The antibody Fv in this case covers a largely helical surface of the small metal-binding protein. Acidic and basic side chains lie close together there, bordered by a nonpolar patch of leucine, isoleucine, proline and methionine, and by a phenylalanine on a strand. All structures and binding outcomes described here come from computation, not measurement.

Target sequence: MKRFDSGTLIPGSTWHAQAETEAEVVRRAVENMKNLNGETEVRPDMIERIKERIFDVDDGAKTRH

Starting Fv, numbered sequentially along each chain: VH: EVQLVQSGAEVKKPGSSVKVSCKASGGTFSSGDTSWVRQAPGQGLEWMGGIILYFGTANYAQKFQGRVTITADESTSTAYMELSSLRSEDTAVYYCARKSYDPDSGRLSGPSWGQGTLVTVSS VL: NFMLTQPHSVSESPGKTVTISCTRSSGSINSRPMYWYQQRPGSAPTTVIYRGSERPSGVPDRFSGSIDSSSNSASLTISGLKTEDEADYYCQSADNYTNIYVFGGGTKLTVL

The two are predicted to dock like this:
């Protein structure tokens, strides 16, 4: 699993995006930013900053072998 | 491709303040992230803090919290670092380093580094 | 808080290959990208590796970066060593949540 916590980039923000791939994390993060900020687009430079902050999340409970 | 030019060397007395500027020029301009890094004589690199220009907010290393102020002026592509209550231990070369978005590559490029600003604190 | 640990010095002969390690003390090495900087004596640092393994324009392909997740470390590898590679090398990463940047202590490379 891969995860982006919005507070790592946006001061005071508390939402996250989590998915199996970086591409899906980015898509969900962009969707959240558009919805919460009332914007129609997210700047490409912000997308790159999101990508730099995506980290692997240990699934902790079990692995799906 | 992006060039960073810093303000000139300064000699300061203990207890005073210094403000160093870092102007970006050349290359493709976009919103960027500027860090300030210092290096005492014979020592390694020490991060002081940085600013993400998009949000206009600064983040500081705990060691410098309360003594350092980092600001930026997008209209002149210039970042600033002010260090107050100077002591002899603050004698160092102060560098700016800037990551910038390059629309040609689609990547955050760099960081590029400024030439450094020697600040000497002596009584 | 975490530390990045580098060997204090490494040396190797011209034409050979050297590897400089950078080990993260806590938190995953993969949580934020690793950067590598070269600093020649009397000069400002320059970026030689960004985003873990990518080279900026103008950096020779004999410089390469890698990550070893099992040892929680990064490596800078310089092949075909030239005397001009004699410099200090620093690794750098960040704490994901605080955005505090951390430098390694630096490694002096001597080319004999």
């Amino acid at each position: 699993m891969k995860r982006f916590d919005s507070g790592t980039l946006i001061p005071g923000s508390t939402w996250h995006a989590q998915a199996e791939t970086e591409a899906e994390v980015v898509r969900r993060a962009v969707e959240n930013m558009k919805n919460l900020n009332g914007e129609t687009e997210v700047r490409p430079d912000m997308i790159e900053r999101i990508k730099e902050r995506i980290f692997d999340v240990d699934d902790g409970a079990k692995t799906r072998h | 491709e992006v060039q960073l030019v810093q303000s000139g060397a300064e000699v300061k007395k203990p207890g005073s303040s210094v403000k160093v500027s870092c102007k970006a020029s050349g290359g493709t301009f976009s919103s960027g992230d500027t860090s300030w890094v210092r290096q005492a004589p014979g020592q390694g690199l020490e991060w002081m803090g940085g600013i993400i220009l998009y949000f206009g907010t600064a983040n500081y290393a705990q060691k410098f919290q309360g003594r350092v102020t980092i600001t930026a002026d997008e209209s002149t592509s210039t970042a600033y670092m002010e260090l107050s209550s100077l002591r002899s231990e603050d004698t160092a070369v102060y560098y700016c380093a800037r990551k910038s978005y390059d629309p040609d590559s689609g990547r955050l490029s760099g960081p590029s580094w400024g030439q450094g600003t020697l600040v000497t604190v002596s009584s | 808080n975490f530390m990045l640990t580098q060997p204090h010095s490494v040396s190797e002969s011209p034409g050979k290959t050297v590897t400089i390690s950078c080990t993260r003390s806590s938190g995953s090495i993969n949580s934020r990208p690793m950067y590598w900087y070269q600093q020649r004596p009397g000069s400002a640092p320059t970026t030689v590796i960004y985003r873990g393994s990518e080279r900026p324009s103008g950096v020779p392909d004999r410089f390469s970066g890698s990550i070893d997740s099992s040892s929680n470390s990064a490596s800078l590898t310089i092949s075909g060593l030239k005397t001009e590679d004699e410099a200090d090398y620093y690794c750098q990463s960040a704490d994901n949540y605080t955005n505090i940047y951390v430098f390694g202590g630096g490694t002096k490379l001597t080319v004999l």

The first mutant, heavy-chain Gly32Tyr + Asp33Tyr, is predicted to weaken binding greatly. In the starting design, heavy-chain Asp33 forms a salt bridge with target Arg49, which heavy-chain Gly32 only grazes. Two aromatic rings add bulk and remove the complementary charge, and the mutant cannot be placed reliably on the target. The starting design remains the incumbent.

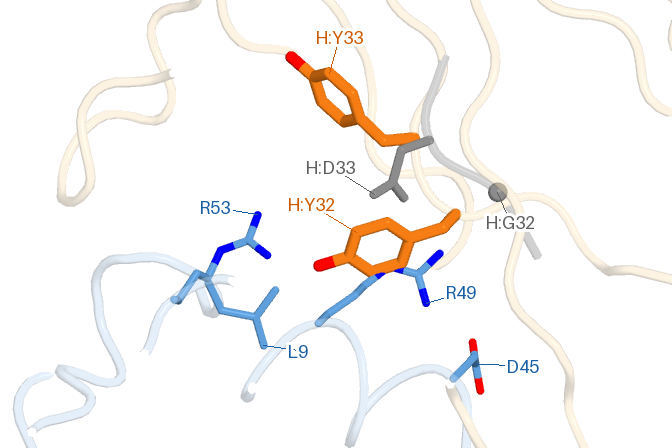
Heavy-chain Gly32Tyr + Asp33Tyr is overlaid on the earlier pose near target Asp45, Arg49 and Arg53, with old side chains gray, new ones orange and target residues blue. Throughout, dashed lines are the polar contacts of just the one model drawn; the description keeps to bonds found in a majority of the models.

Heavy-chain Tyr54Phe + Lys99Glu is expected to reduce affinity. The incumbent rests heavy-chain Tyr54 against target Arg43 and Met46, and pairs heavy-chain Lys99 with target Glu52. No dependable pose emerges, but turning that ion pair into two facing acids is a plausible cost.

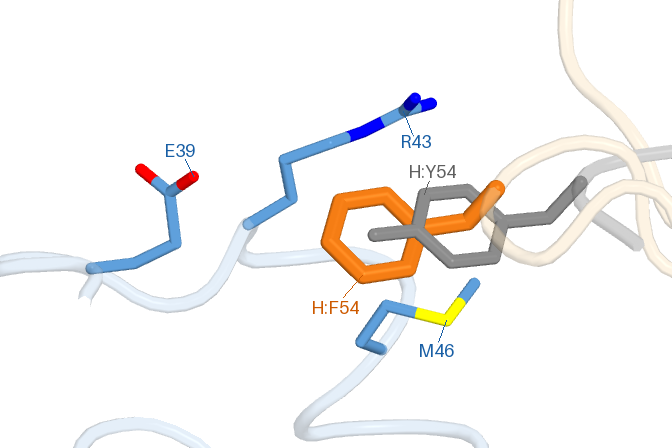
Heavy-chain Tyr54Phe appears with target Glu39, Arg43 and Met46.

Heavy-chain Gly106Ser + light-chain Arg32Lys is predicted to impair binding. The original glycine skims target Glu48, while the arginine lies against target Arg53 despite their like charges. Lysine keeps the charge but lacks the flat guanidinium group, which may matter for stacking. The mutant's geometry is too uncertain to tell.

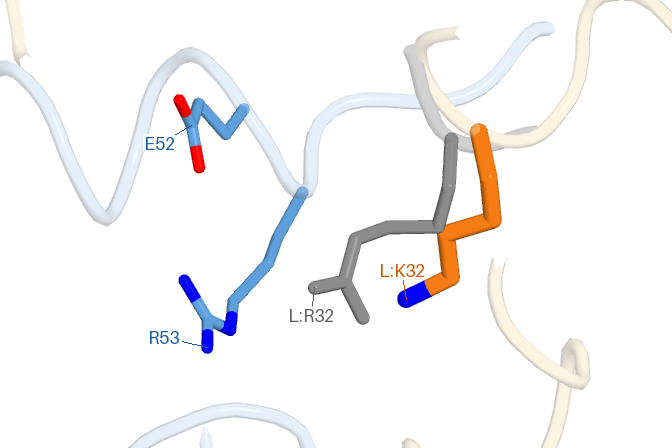
Light-chain Arg32Lys is overlaid on the earlier pose beside target Glu52 and Arg53.

Combining heavy-chain Gly106Lys + light-chain Asn96Phe is predicted to diminish binding. The replaced residues make only glancing contact, with target Glu48 and Thr8 respectively. Those contacts do not explain the loss, and the mutant has no trustworthy pose.

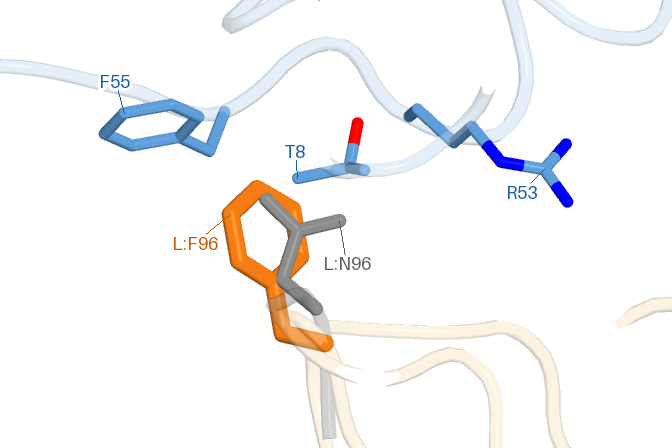
Light-chain Asn96Phe is shown with target Thr8, Arg53 and Phe55.

Heavy-chain Gly32Trp + light-chain Tyr97Leu is expected to leave affinity about the same. Tryptophan, like glycine, only brushes target Arg49, and leucine gives up the tyrosine's contact with target Asp5. Perhaps in compensation, light-chain Arg51 gains a salt bridge to target Glu48 and light-chain Asn96 meets target Phe55. Neither swap is kept.

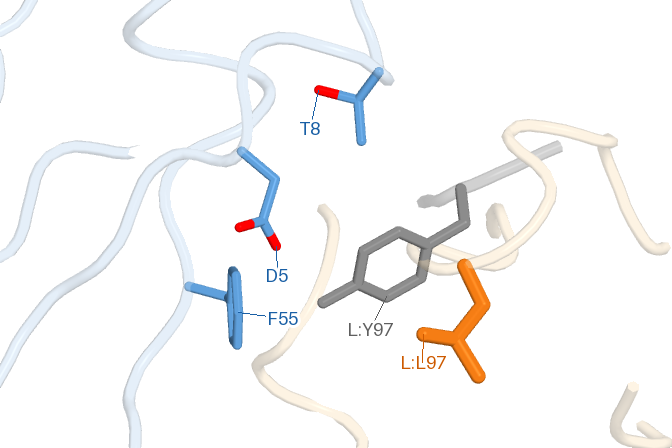
Light-chain Tyr97Leu appears beside target Asp5, Thr8 and Phe55.

The mutant heavy-chain Asp33Asn + light-chain Tyr97Asn is predicted to weaken binding. Its placement is uncertain, but it lacks both the charge that pairs with target Arg49 and the ring that covers target Asp5. Since the previous mutant tolerates losing that ring, suspicion falls on the missing salt bridge.

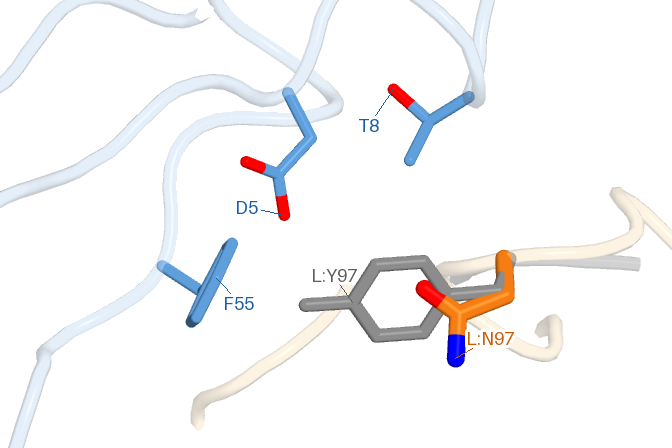
Light-chain Tyr97Asn is overlaid on the earlier pose near target Asp5, Thr8 and Phe55.

Heavy-chain Asp33Tyr + light-chain Arg51Thr is expected to reduce affinity sharply. The swaps remove salt-bridge partners of target Arg49 and Glu52 respectively, and no convincing pose remains. Charge pairing along this helix seems important, although the two losses cannot be weighed separately.

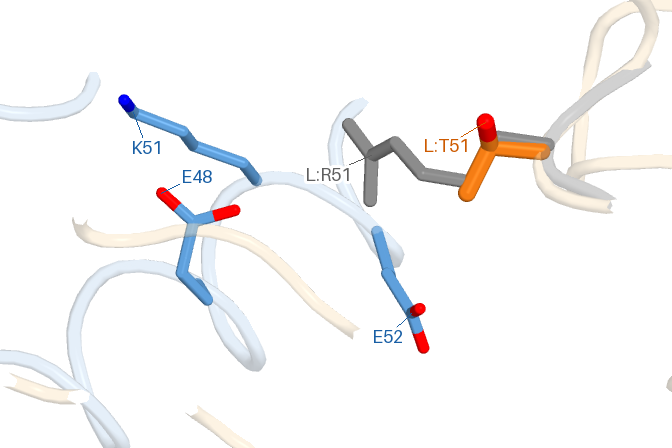
Light-chain Arg51Thr is overlaid on the earlier pose near target Glu48, Lys51 and Glu52.

Heavy-chain Leu108Tyr + light-chain Met34Val is predicted to strengthen binding. In CDR-H3, the leucine lies across target Glu48, Arg49 and Glu52. Tyrosine covers target Asp45, Glu48 and Arg49 and hydrogen-bonds to that arginine, suggesting that a ring with a polar tip suits this charged surface. Heavy-chain Ile52 also reaches target Arg49, and the backbone of heavy-chain Ser30 bonds to target Arg43. Light-chain position 34 has no lasting contact before or after, but could act indirectly. This mutant becomes the incumbent.

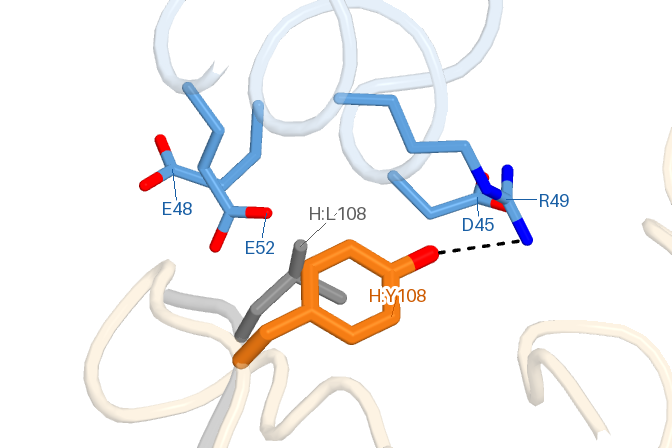
Heavy-chain Leu108Tyr is shown with target Asp45, Glu48, Arg49 and Glu52.

On that background, heavy-chain Gly32Pro + light-chain Asn99Arg is predicted to impair binding severely. The incumbent's CDR-L3 asparagine shares a backbone hydrogen bond with target Gly7, touches target Thr8 and hydrogen-bonds to target Arg53. An incoming arginine might repel the latter, while proline might distort CDR-H1 where glycine grazes target Arg49. Without a reliable pose, both ideas are conjecture.

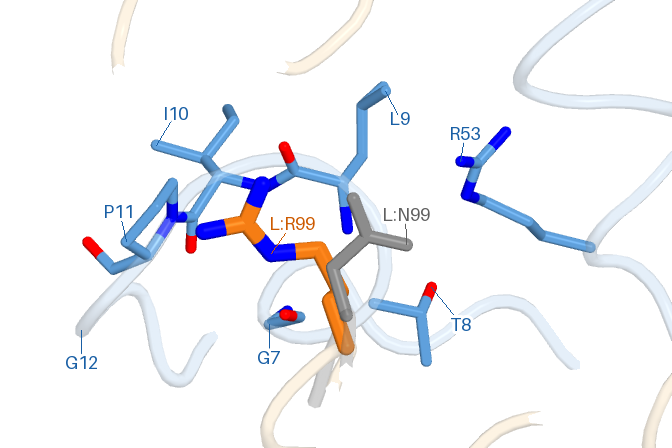
Light-chain Asn99Arg is overlaid on the earlier pose near target Gly7 through Gly12 and Arg53.

Light-chain Asp95Ser + Asn99Met is expected to enhance affinity. Methionine retains the backbone bond to target Gly7 and the contact with target Thr8, trading the hydrogen bond to target Arg53 for packing against target Leu9 and Pro11. A flexible nonpolar chain plausibly suits that patch, though the serine, still at the fringe of target Thr8, may contribute. Elsewhere, heavy-chain Ile52 meets target Leu9, and light-chain Asn96 and Tyr97 settle against target Phe55. Heavy-chain Lys99 loses its salt bridge, and light-chain Tyr97 a backbone bond to target Thr8. Both swaps carry forward.

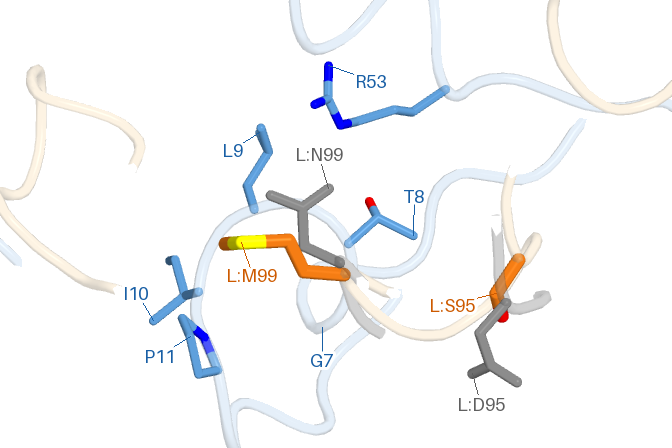
Light-chain Asp95Ser + Asn99Met appears with target Gly7 through Pro11 and Arg53.

Heavy-chain Ser31Thr + light-chain Pro33Ser is predicted to boost binding. Local contacts explain little: threonine keeps serine's packing against target Asp45 and backbone bond to target Arg49, while light-chain position 33 loses a faint touch on target Glu52. Removing proline may instead let CDR-L1 resettle. Light-chain Asn30 gains a hydrogen bond to the backbone of target Ile54, and light-chain Arg32 leaves the like-charged target Arg53, although light-chain Ser31 releases target Phe55. Heavy-chain Lys99 regains its bridge to target Glu52, which heavy-chain Tyr108 now touches too. The incumbent takes on both swaps.

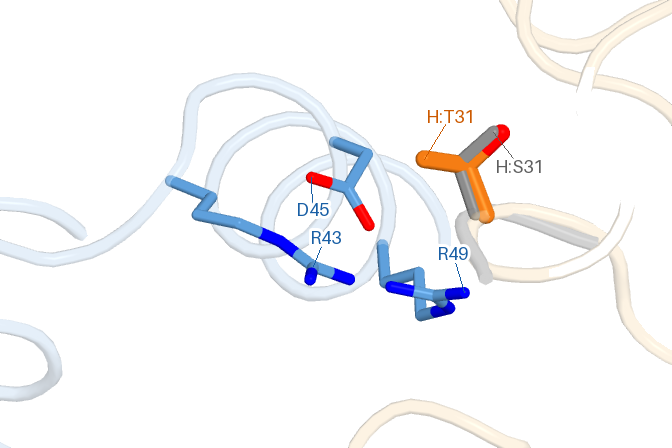
Heavy-chain Ser31Thr is shown beside target Arg43, Asp45 and Arg49.

Light-chain Asn30Ala + Asn96Leu is predicted to diminish binding greatly. Both asparagines lean on target Phe55, and the first supplies the bond to the backbone of target Ile54. Nonpolar replacements cannot reproduce an amide's hydrogen bonding, which may be why no credible pose is found.

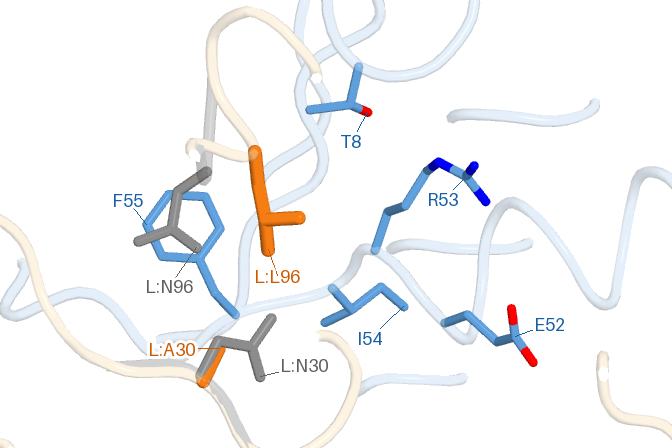
Light-chain Asn30Ala + Asn96Leu is overlaid on the earlier pose near target Thr8, Ile54 and Phe55.

Heavy-chain Tyr54Glu + light-chain Asn30Gln is expected to reduce affinity steeply. In the incumbent, the tyrosine hydrogen-bonds to target Glu39 and lies against target Arg43 and Met46. Glutamate instead bridges to target Arg43 and Arg49 but sits near the like-charged target Asp45. Glutamine loses the hold on target Ile54 and Phe55, merely skimming target Asp56. The pose shifts, and heavy-chain Asp33 and Ile52 no longer pack against target Arg49. The new salt bridges apparently cannot repay the lost fit.

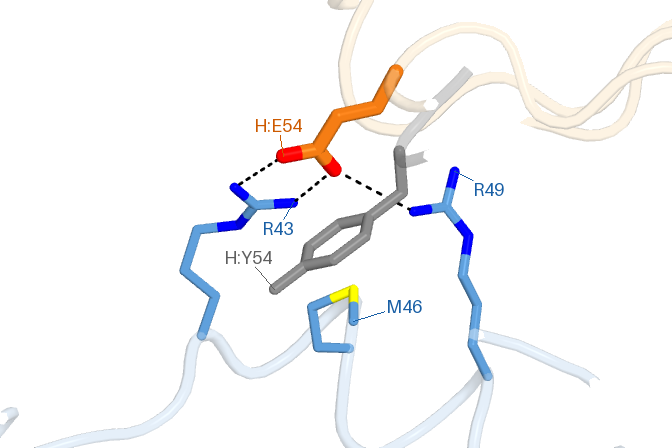
Heavy-chain Tyr54Glu appears with target Arg43, Met46 and Arg49, the earlier binder overlaid on the mutant's pose.

Heavy-chain Tyr54Asn + light-chain Met99Ile is predicted to weaken binding. Asparagine still touches target Met46 and finds hydrogen bonds to target Asp45 and Arg49, but forfeits target Glu39 and Arg43. Isoleucine preserves methionine's contacts with target Gly7, Thr8 and Pro11 and also reaches target Leu9. Meanwhile heavy-chain Ile52 loses that leucine, and light-chain Tyr101 loses its hydrogen bond to target Arg53. The missing tyrosine is a likely cost, though either swap could be responsible.

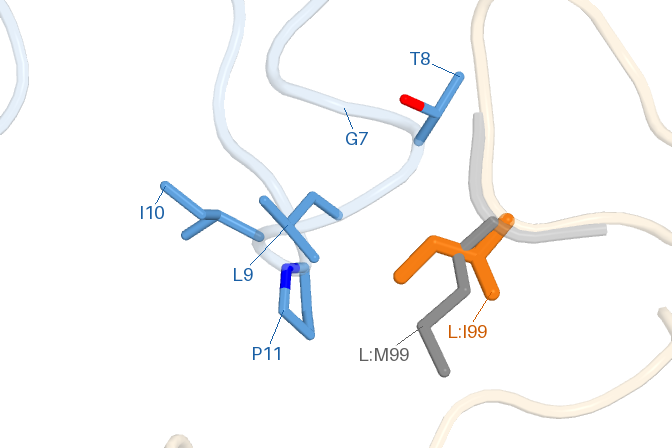
Light-chain Met99Ile is shown with target Gly7 through Pro11.

Heavy-chain Tyr54Phe + light-chain Met99Asn is predicted to impair binding greatly. Phenylalanine stays against target Arg43 and Met46 but has no hydroxyl for target Glu39. The restored asparagine holds target Gly7 and Thr8 without reaching target Pro11. Light-chain Arg51 replaces heavy-chain Arg107 as the partner of target Glu48, heavy-chain Asp33 loses its packing against target Arg49, and light-chain Tyr101 again releases target Arg53. Modest local losses seem to spread across the interface.

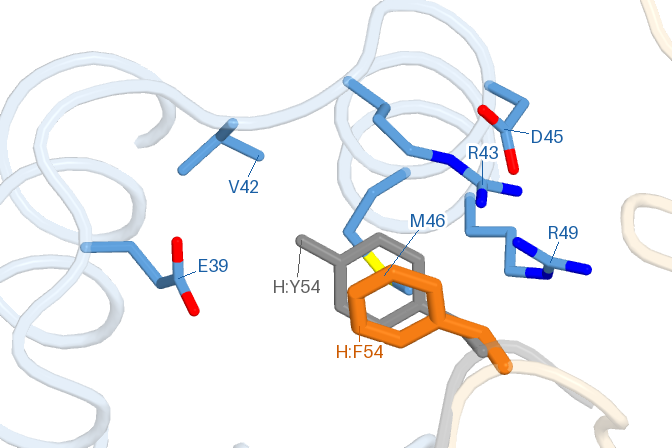
Heavy-chain Tyr54Phe appears among target Glu39, Arg43, Met46 and Arg49.

The best design therefore carries heavy-chain Ser31Thr + Leu108Tyr and light-chain Pro33Ser + Met34Val + Asp95Ser + Asn99Met. Together these swaps are predicted to improve binding greatly over the start, with moderate confidence in the modelled interface.

Final Fv: VH: EVQLVQSGAEVKKPGSSVKVSCKASGGTFSTGDTSWVRQAPGQGLEWMGGIILYFGTANYAQKFQGRVTITADESTSTAYMELSSLRSEDTAVYYCARKSYDPDSGRYSGPSWGQGTLVTVSS VL: NFMLTQPHSVSESPGKTVTISCTRSSGSINSRSVYWYQQRPGSAPTTVIYRGSERPSGVPDRFSGSIDSSSNSASLTISGLKTEDEADYYCQSASNYTMIYVFGGGTKLTVL

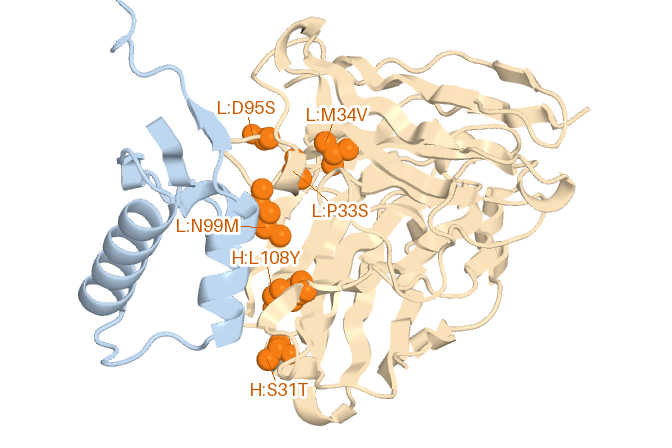
The final complex shows the target in pale blue and the binder in pale orange, with side chains that differ from the start as orange spheres.

The predictions favor a binder that matches the target's charged helix: heavy-chain Asp33 facing target Arg49, heavy-chain Lys99 and light-chain Arg51 facing target Glu52, and heavy-chain Arg107 facing target Glu48. Tyrosines at heavy-chain positions 54 and 108 combine packing with hydrogen bonds. Nonpolar side chains at heavy-chain positions 52 and 55 and light-chain position 99 cover target Leu9 through Pro11, while light-chain Asn30 and Asn96 offer short amides beside target Phe55.

The predictions disfavor removing or reversing the paired charges, replacing heavy-chain Tyr54 or light-chain Asn30, and enlarging heavy-chain Gly106, as well as proline at heavy-chain position 32 together with arginine at light-chain position 99. Because every mutant carries two swaps, each single-position preference is an inference. Overall, the favored interface keeps its salt bridges and surrounds them with close packing and well-placed hydrogen bonds.